The binder covers a patch of helices and adjoining strands on a PadR N-terminal domain-containing transcription regulator from a Candidatus Aenigmatarchaeota archaeon. The helices expose tyrosine, tryptophan and proline rings, while the strands are rich in arginine.

Target sequence: MQREMYGTIFPLERGVSREEERRLVNELLDFIILSELYRGRMHGYALMKNIKRKFGYNPGTSRVYPTLWQLERKGYITSERIEANGRLRRVYELTKRGRLIFSFISRELESMLRKMKSISPAEKWYRRLLLDTSNFSLKG

Starting binder sequence: DEEIEEYEELIFDSFEAFFDLKRELEEKKEEGKGELTEEDKELLEMGNKMDVIFDKYDIFGDKETYEKLRKEISIEELKEFVDALDKRLKQ

Computed backbone of the complex, before any changes:
Amino acid sequence: MQREMYGTIFPLERGVSREEERRLVNELLDFIILSELYRGRMHGYALMKNIKRKFGYNPGTSRVYPTLWQLERKGYITSERIEANGRLRRVYELTKRGRLIFSFISRELESMLRKMKSISPAEKWYRRLLLDTSNFSLKG
Amino acid sequence: DEEIEEYEELIFDSFEAFFDLKRELEEKKEEGKGELTEEDKELLEMGNKMDVIFDKYDIFGDKETYEKLRKEISIEELKEFVDALDKRLKQ
């Protein structure tokens, strides 16, 4: 999904601090993790690297790993420890339930955003009037 | 570079193993088997120290960040910690 949180999708808003952006990432961390794992299974290093790349902010292992554990206890993700080159790593993957929940939440958020931005027929008429008046005033 | 990437991966390996240890210790406590060994106390102390160190820095930072981190905990110390955690978790 090109409109998902890649690269410049979250440009820094004028007047919004770095701290406020960090708090948003932290408040949505479970959804962000589900979003990443929806794209494919990965280990925690890759997950955190992707989050940093997309949002310019590293939430830290102290936030990410407890969130992963909670998602696993809820049955939305599963994990498996694998050994490679003498190192143990845990690979995370969405369960079927996790995929369904992520898809549902994604659609509901899109619907909610449309409703919050929607303009009633009366408001739409009024906005057209204001635009027409503004253009008239600029000439005047 | 390659050395910086190895250091980053060791950081994440250590945190993952550390979290697995905390998970195990919590499960033992729930089962009424929650005595901490001296080894467990030492590993918890080191892991908590590392949390403090790595909260100071963006560990995905540039080379300057890497050089500062290495002064706080060397790659050798990090390898030893990961190895100790892995050994403990296999018990």
């Amino acid at each position: 999904m090109q409109r998902e949180m890649y690269g410049t999708i979250f440009p820094l808003e004028r007047g919004v601090s770095r701290e406020e952006e960090r708090r948003l990432v932290n408040e949505l961390l479970d959804f962000i993790i589900l979003s990443e794992l929806y794209r494919g299974r990965m280990h925690g290093y890759a997950l955190m690297k992707n989050i940093k790349r997309k949002f310019g902010y590293n939430p830290g292992t102290s936030r990410v790993y407890p969130t992963l554990w909670q998602l696993e206890r809820k049955g939305y993700i599963t994990s498996e420890r694998i050994e490679a080159n003498g190192r143990l790593r845990r690979v995370y993957e969405l369960t079927k339930r996790g995929r369904l929940i992520f898809s549902f939440i994604s659609r509901e958020l899109e619907s909610m955003l449309r409703k919050m931005k929607s303009i009633s027929p009366a408001e739409k008429w009024y906005r057209r009037l204001l635009l027409d008046t503004s253009n008239f005033s600029l000439k005047g | 570079d390659e050395e910086i990437e190895e250091y980053e991966e060791l950081i994440f390996d250590s945190f993952e193993a550390f979290f697995d240890l905390k998970r195990e210790l919590e499960e033992k406590k729930e089962e009424g088997k929650g005595e901490l060994t001296e080894e467990d106390k030492e590993l918890l102390e080191m892991g908590n120290k590392m949390d403090v160190i790595f909260d100071k820095y963006d560990i995905f930072g540039d080379k300057e960040t890497y050089e500062k981190l290495r002064k706080e905990i060397s790659i050798e110390e990090l390898k030893e910690f990961v190895d100790a955690l892995d050994k403990r978790l296999k018990q």

All structures and outcomes here come from computation, and none from experiment. Each step makes a mutation in the parent, the best binder so far, and compares the result with it.

## Step 1: Asp13Gln

What happens when Asp13Gln removes a negative charge from the binder's first helix?

Prediction: The mutation is harmless, and the parent stays. Asp13 forms a salt bridge with target Arg89, whereas Gln13 hydrogen-bonds to target Arg87. With several arginines nearby, one polar contact can apparently stand in for another.

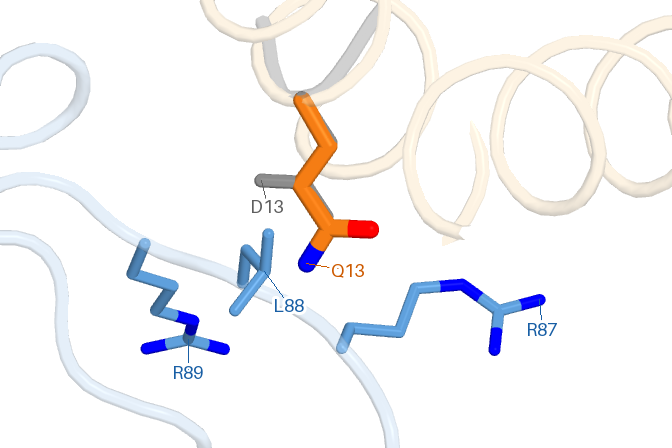
Asp13Gln beside target Arg87, Leu88 and Arg89, with the old side chain gray, the new one orange and target residues blue. The close-ups each come from a single predicted structure, whose polar contacts are dashed; the text counts only contacts that most of the models share.

## Step 2: Glu5Phe

Does Glu5Phe, near the start of the same helix, make a difference?

Prediction: There is neither gain nor loss, so the parent is kept. Glu5 only grazes target Tyr45 and Lys49, and Phe5 merely brushes Tyr45. The ring seems too peripheral to bury much surface.

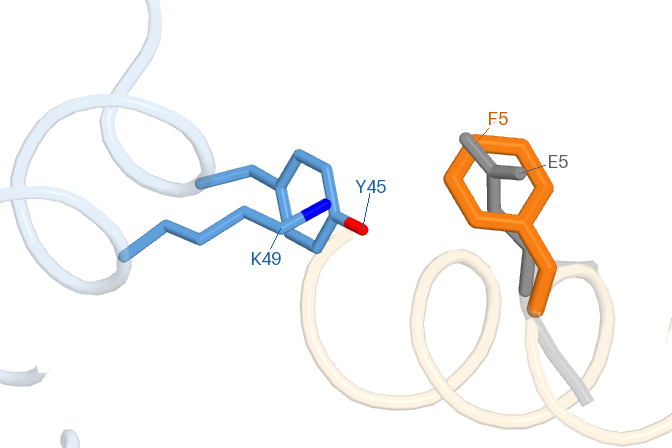
Glu5Phe with target Tyr45 and Lys49.

## Step 3: Phe15Val

How does the design respond when Phe15Val shrinks a side chain in the first helix?

Prediction: It ranks higher and becomes the parent. Phe15 rests against target Thr61, while Val15 reaches both Thr61 and Tyr65. Elsewhere, binder Asp86 loses contact with target Leu88. The compact hydrophobic group may let the helix settle more snugly against the target.

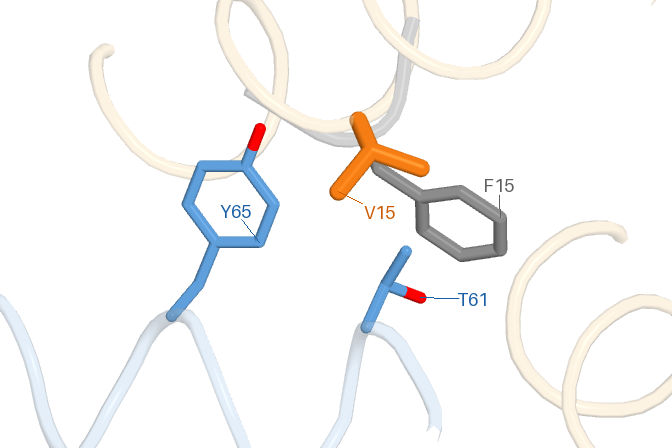
Phe15Val with target Thr61 and Tyr65.

## Step 4: Asp55Ser

What does Asp55Ser do in the binder's second helix?

Prediction: The ranking holds level, and the parent stays. Asp55 hydrogen-bonds to target Ser62, but Ser55 has no lasting partner on the target. That bond appears to add little, perhaps because water can satisfy the same groups.

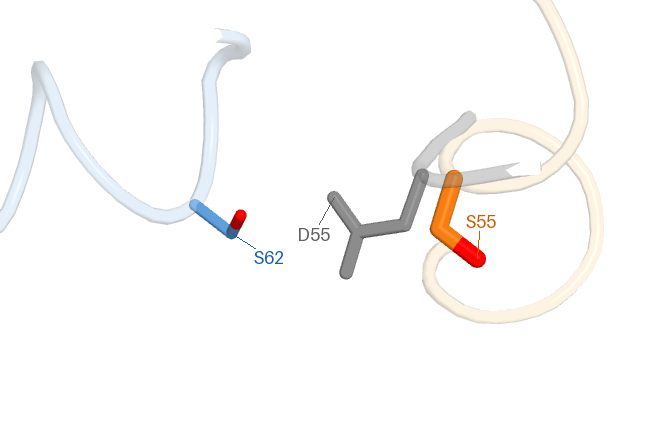
Asp55Ser with target Ser62.

## Step 5: Glu16Val

What follows when Glu16Val puts a hydrophobic group midway along the first helix?

Prediction: Binding is predicted to diminish, and the mutation is dropped. Glu16 lies against target Tyr65 and Arg90, hydrogen-bonding to Tyr65 and to the backbone of target Gly44 and Arg90. Valine's side chain cannot make such bonds and only skims target Tyr65, Leu88 and Arg90.

Binder Asp13 gains a salt bridge with target Arg87, while binder Glu8 stops leaning on target Tyr45. The loss probably reflects polar target groups left without a partner.

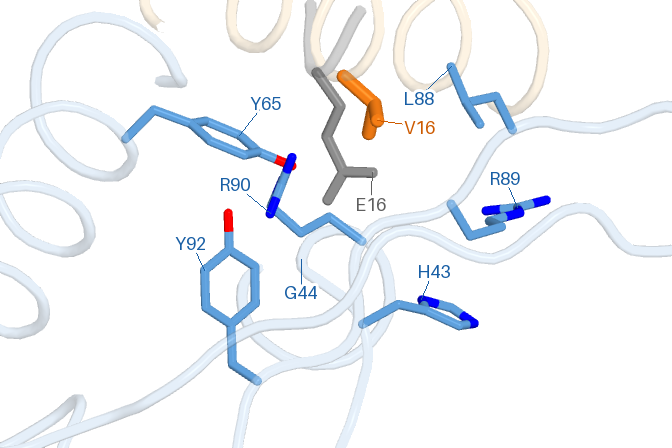
Glu16Val with target Gly44, Tyr65, Leu88 and Arg90.

## Step 6: Glu5Asp

Does it matter if Glu5Asp shortens the acid at binder position 5?

Prediction: The effect is neutral, and the parent carries on. Both acids make only glancing contact with target Tyr45, so there is probably little for the change in length to disturb.

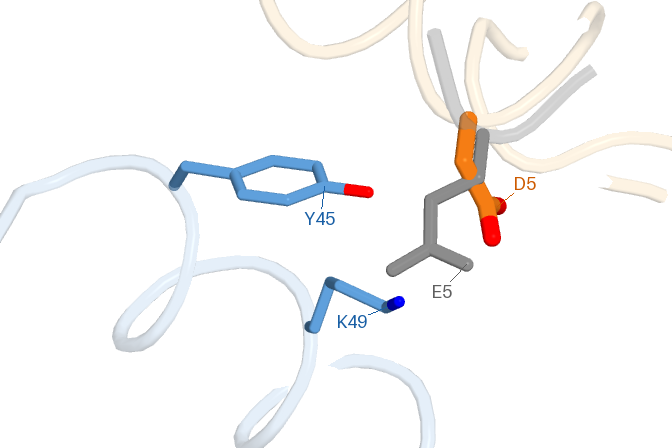
Glu5Asp with target Tyr45 and Lys49.

## Step 7: Arg23Val

Farther along the first helix, how does Arg23Val fare?

Prediction: It is harmless, but does not displace the parent. Arg23 lies against target Trp69 and forms a salt bridge with target Glu72, yet sits near the like charge of target Arg90. Val23 keeps only the Trp69 contact. Losing an attraction and a repulsion together may roughly cancel out.

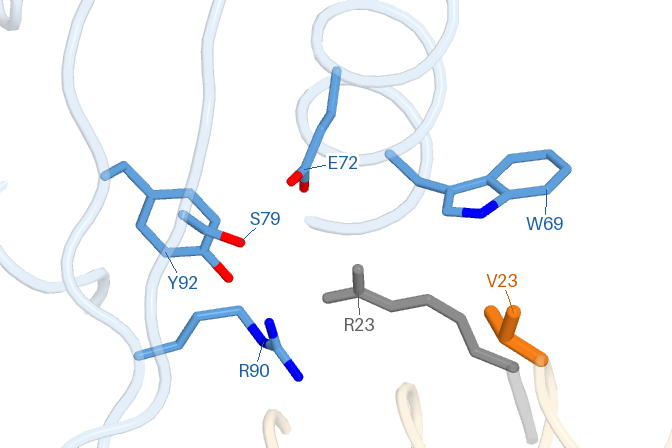
Arg23Val with target Trp69, Glu72 and Arg90.

## Step 8: Asp20Arg

What comes of reversing a charge in the first helix with Asp20Arg?

Prediction: The design ranks lower, so Asp20 stays. Aspartate forms a salt bridge with target Arg90. The new arginine pairs with target Glu72 instead and presses its positive charge close to Arg90.

Binder Arg23 loses its own bridge to Glu72, and binder Glu16 loses its hydrogen bonds to target Tyr65 and the Arg90 backbone. New contacts from binder Glu5 to target Tyr45 and Lys49, and from binder Leu10 to target Arg87, do not compensate. Repulsion and the disturbed polar network are likely causes.

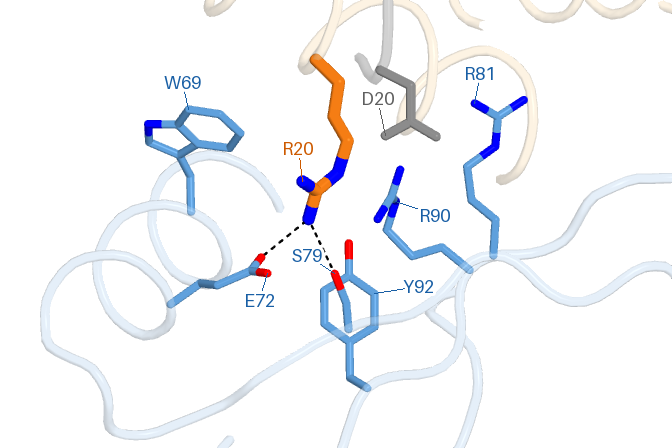
Asp20Arg with target Glu72, Arg81 and Arg90.

## Step 9: Asp20Ile

And if Asp20Ile places an uncharged side chain there?

Prediction: This is a predicted loss, and the parent remains. Ile20 gives up the salt bridge and hardly reaches target Arg90, although binder Asp13 picks up a bridge to target Arg87. Since isoleucine brings no repulsion, both results at this position point to the value of the acid itself.

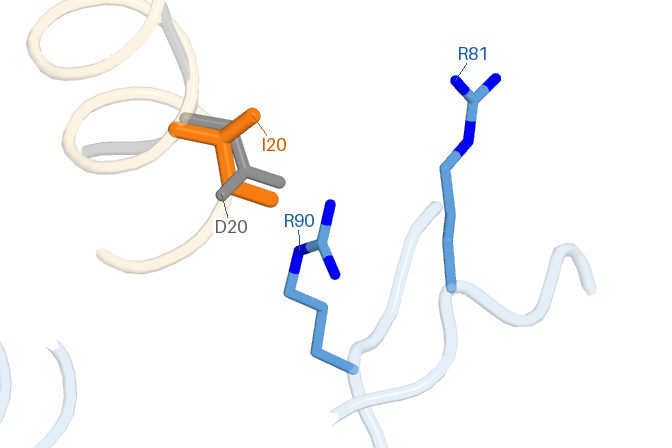
Asp20Ile with target Arg81 and Arg90.

## Step 10: Glu5Tyr

What does Glu5Tyr, with its ring and hydroxyl group, do at the start of the first helix?

Prediction: Nothing appreciable changes, and the parent is retained. Glu5 brushes target Tyr45, while Tyr5 finds no persistent contact. Acids and aromatics perform alike here, as expected at the fringe of an interface.

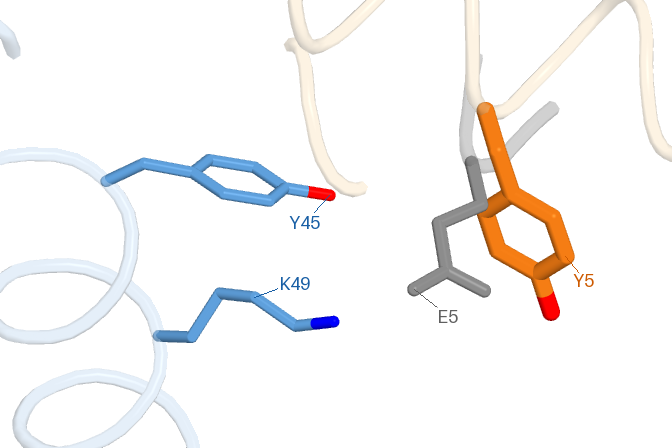
Glu5Tyr with target Tyr45 and Lys49.

## Step 11: Arg23Gln

How does Arg23Gln, polar but uncharged, compare with the parent?

Prediction: The two rank alike, so the parent stays. Like valine, Gln23 holds on to target Trp69 while shedding both the bridge to target Glu72 and the repulsion from target Arg90. Removing this charge seems to offer no advantage by itself.

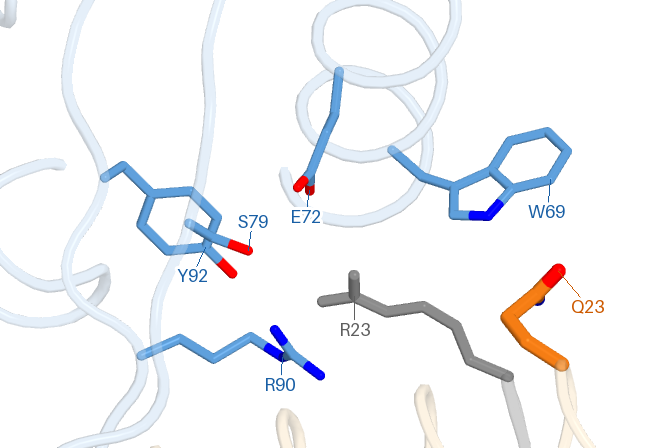
Arg23Gln with target Trp69, Glu72 and Arg90.

## Step 12: Glu16Asp

What happens when Glu16Asp keeps the charge but trims the side chain by a carbon?

Prediction: The mutation is predicted to boost binding and is carried forward. Asp16 still nestles against target Tyr65 and hydrogen-bonds to it, but in this model lacks glutamate's contacts with target Gly44 and Arg90. Binder Glu5 gains a salt bridge with target Lys49.

These contacts do not readily explain the gain. A shorter acid may keep the bond that valine cannot make while giving up less flexibility than glutamate.

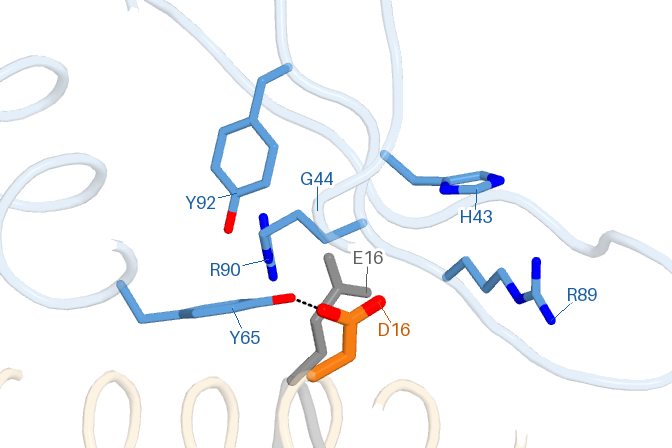
Glu16Asp with target Gly44, Tyr65 and Arg90.

## Step 13: Phe19Gly

What is the effect of Phe19Gly, which removes a side chain from the first helix?

Prediction: The design ranks far lower, and Phe19 is kept. Its ring fits against target Tyr65, Pro66 and Trp69, whereas glycine scarcely reaches Tyr65. Binder Phe60 also loses touch with target Lys52.

New contacts arise from binder Glu9, Asp16 and Asp86 to target Arg89, Tyr92 and Arg81, respectively, without rescuing the design. The mutation probably leaves a hydrophobic gap, and glycine may also weaken the helix.

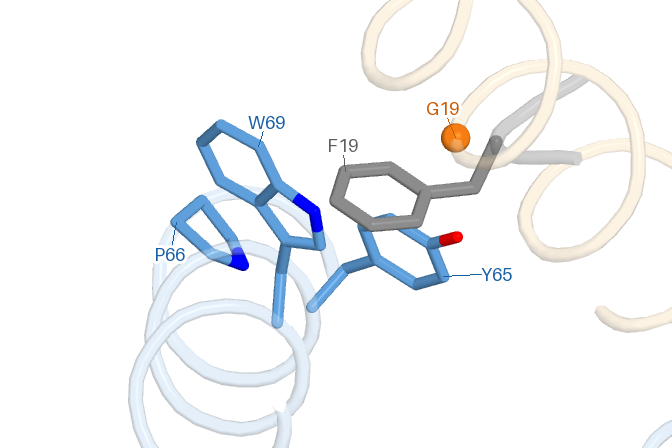
Phe19Gly with target Tyr65, Pro66 and Trp69.

## Step 14: Arg23Phe

One helical turn along, what does Arg23Phe do?

Prediction: It brings a predicted gain and joins the parent. Phe23 gives up arginine's contacts with target Glu72 and Arg90 and spreads across target Tyr65, Pro66 and Trp69. Because valine and glutamine remove the charge without benefit, the ring's broader packing is the likelier explanation.

Other contacts shift too. Binder Asp16, Phe19 and Glu24 gain target Arg89, Thr61 and Arg81, respectively, while binder Glu5, Glu9 and Phe12 lose target Lys49, Tyr45 and Met48.

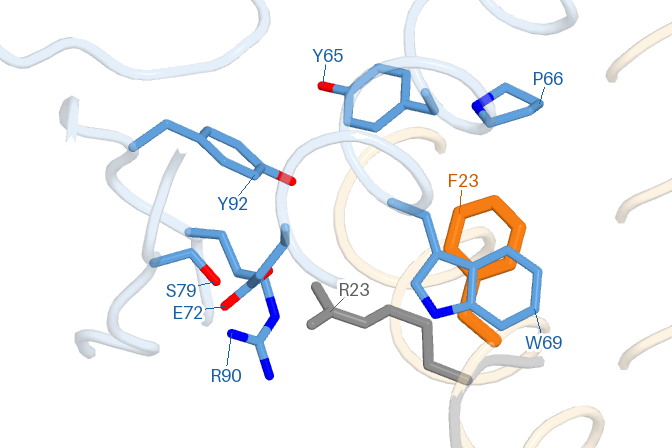
Arg23Phe with target Tyr65, Pro66, Trp69, Glu72 and Arg90.

## Step 15: Asp83Asn

In the binder's fourth helix, does Asp83Asn alter the outcome?

Prediction: The swap is harmless, and the parent stands. The salt bridge to target Arg87 becomes a hydrogen bond, and binder Asp13 now bridges to that arginine. Neighbouring acids may be able to share this job.

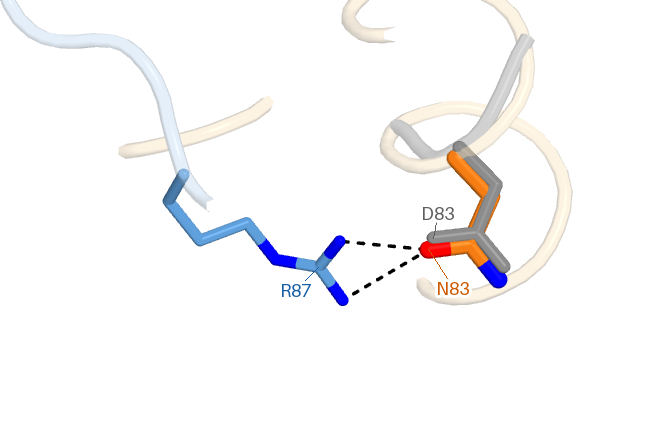
Asp83Asn with target Arg87.

## Step 16: Phe23Met

How does Phe23Met, trading a ring for a flexible hydrophobic chain, turn out?

Prediction: It is predicted to be very harmful, so Phe23 remains. Met23 retains target Trp69 but loses Tyr65 and Pro66. Binder Asp16, Phe19 and Asp20 also stop packing against target Arg89, Thr61 and Arg90, respectively, while binder Glu9, Phe12 and Asp16 gain packing with target Tyr45, Gly44 and Tyr65.

Every non-aromatic residue tried here misses Tyr65 and Pro66, suggesting that a broad, flat shape matters more than hydrophobicity alone.

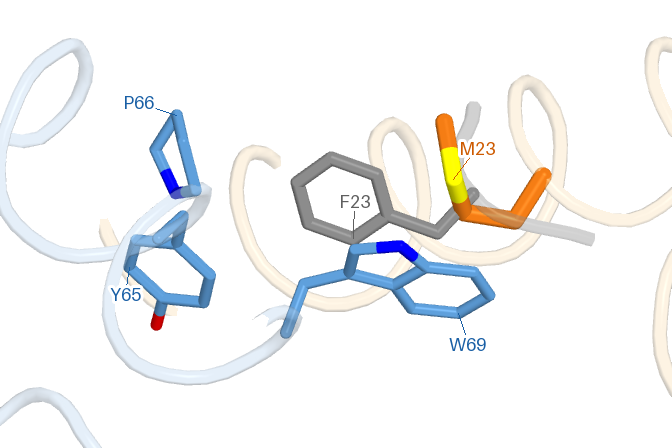
Phe23Met with target Tyr65, Pro66 and Trp69.

## Step 17: Phe60Thr

What happens when Phe60Thr puts a small polar residue in a binder loop?

Prediction: The ranking is essentially unchanged, and the parent is kept. Phe60 touches target Tyr45, Met48, Lys49, Lys52 and Asn58, while Thr60 keeps only Met48 and Lys49. The contacts do not explain this tolerance, which shows that a well-connected residue need not be essential.

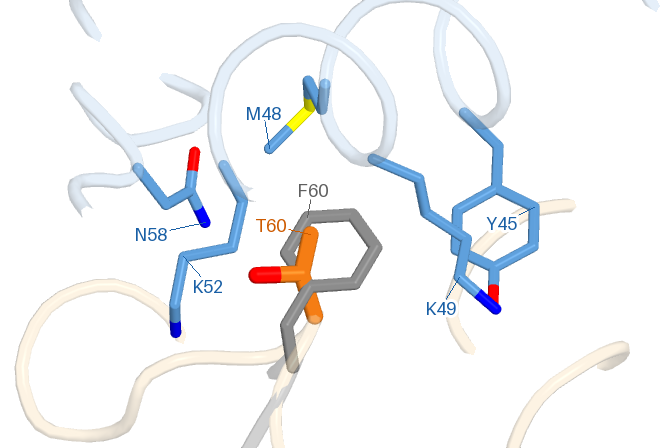
Phe60Thr with target Tyr45, Met48, Lys49, Lys52 and Asn58.

## What the predictions favor

The best design carries Phe15Val, Glu16Asp and Arg23Phe. It ranks far higher than the starting binder, and its interface is predicted with confidence.

Final binder sequence: DEEIEEYEELIFDSVDAFFDLKFELEEKKEEGKGELTEEDKELLEMGNKMDVIFDKYDIFGDKETYEKLRKEISIEELKEFVDALDKRLKQ

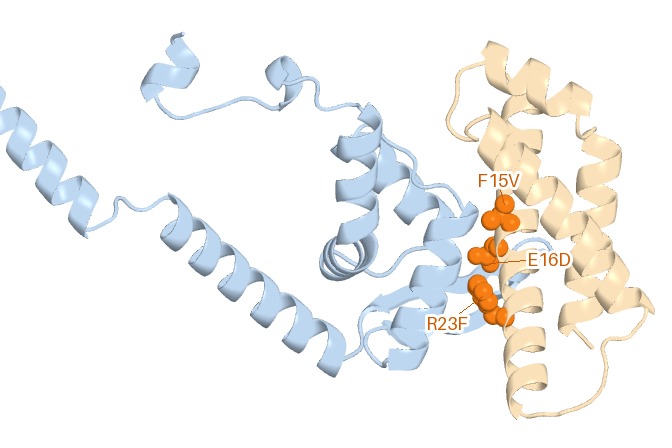
The final complex, with the target pale blue, the binder pale orange and side chains that differ from the start as orange spheres.

The predictions favor an interface carried by the binder's first helix. Phenylalanines at binder positions 19 and 23 together cover the target's Tyr65, Pro66 and Trp69 patch, and a compact valine at 15 fits against target Thr61 and Tyr65.

Beside this hydrophobic core, they favor short acids. In the final model, binder Asp16 hydrogen-bonds to target Tyr65 and the Arg90 backbone, and binder Asp20 forms salt bridges with target Arg81 and Arg90. Binder positions 5, 13, 55, 60 and 83 accept the individual substitutions tried and appear to leave more freedom.

The changes predicted to be worth avoiding are stripping the ring from binder position 19, replacing the ring at 23 with methionine, exchanging the acids at 16 or 20 for hydrophobic residues, and placing a positive charge at 20, next to the target's arginines.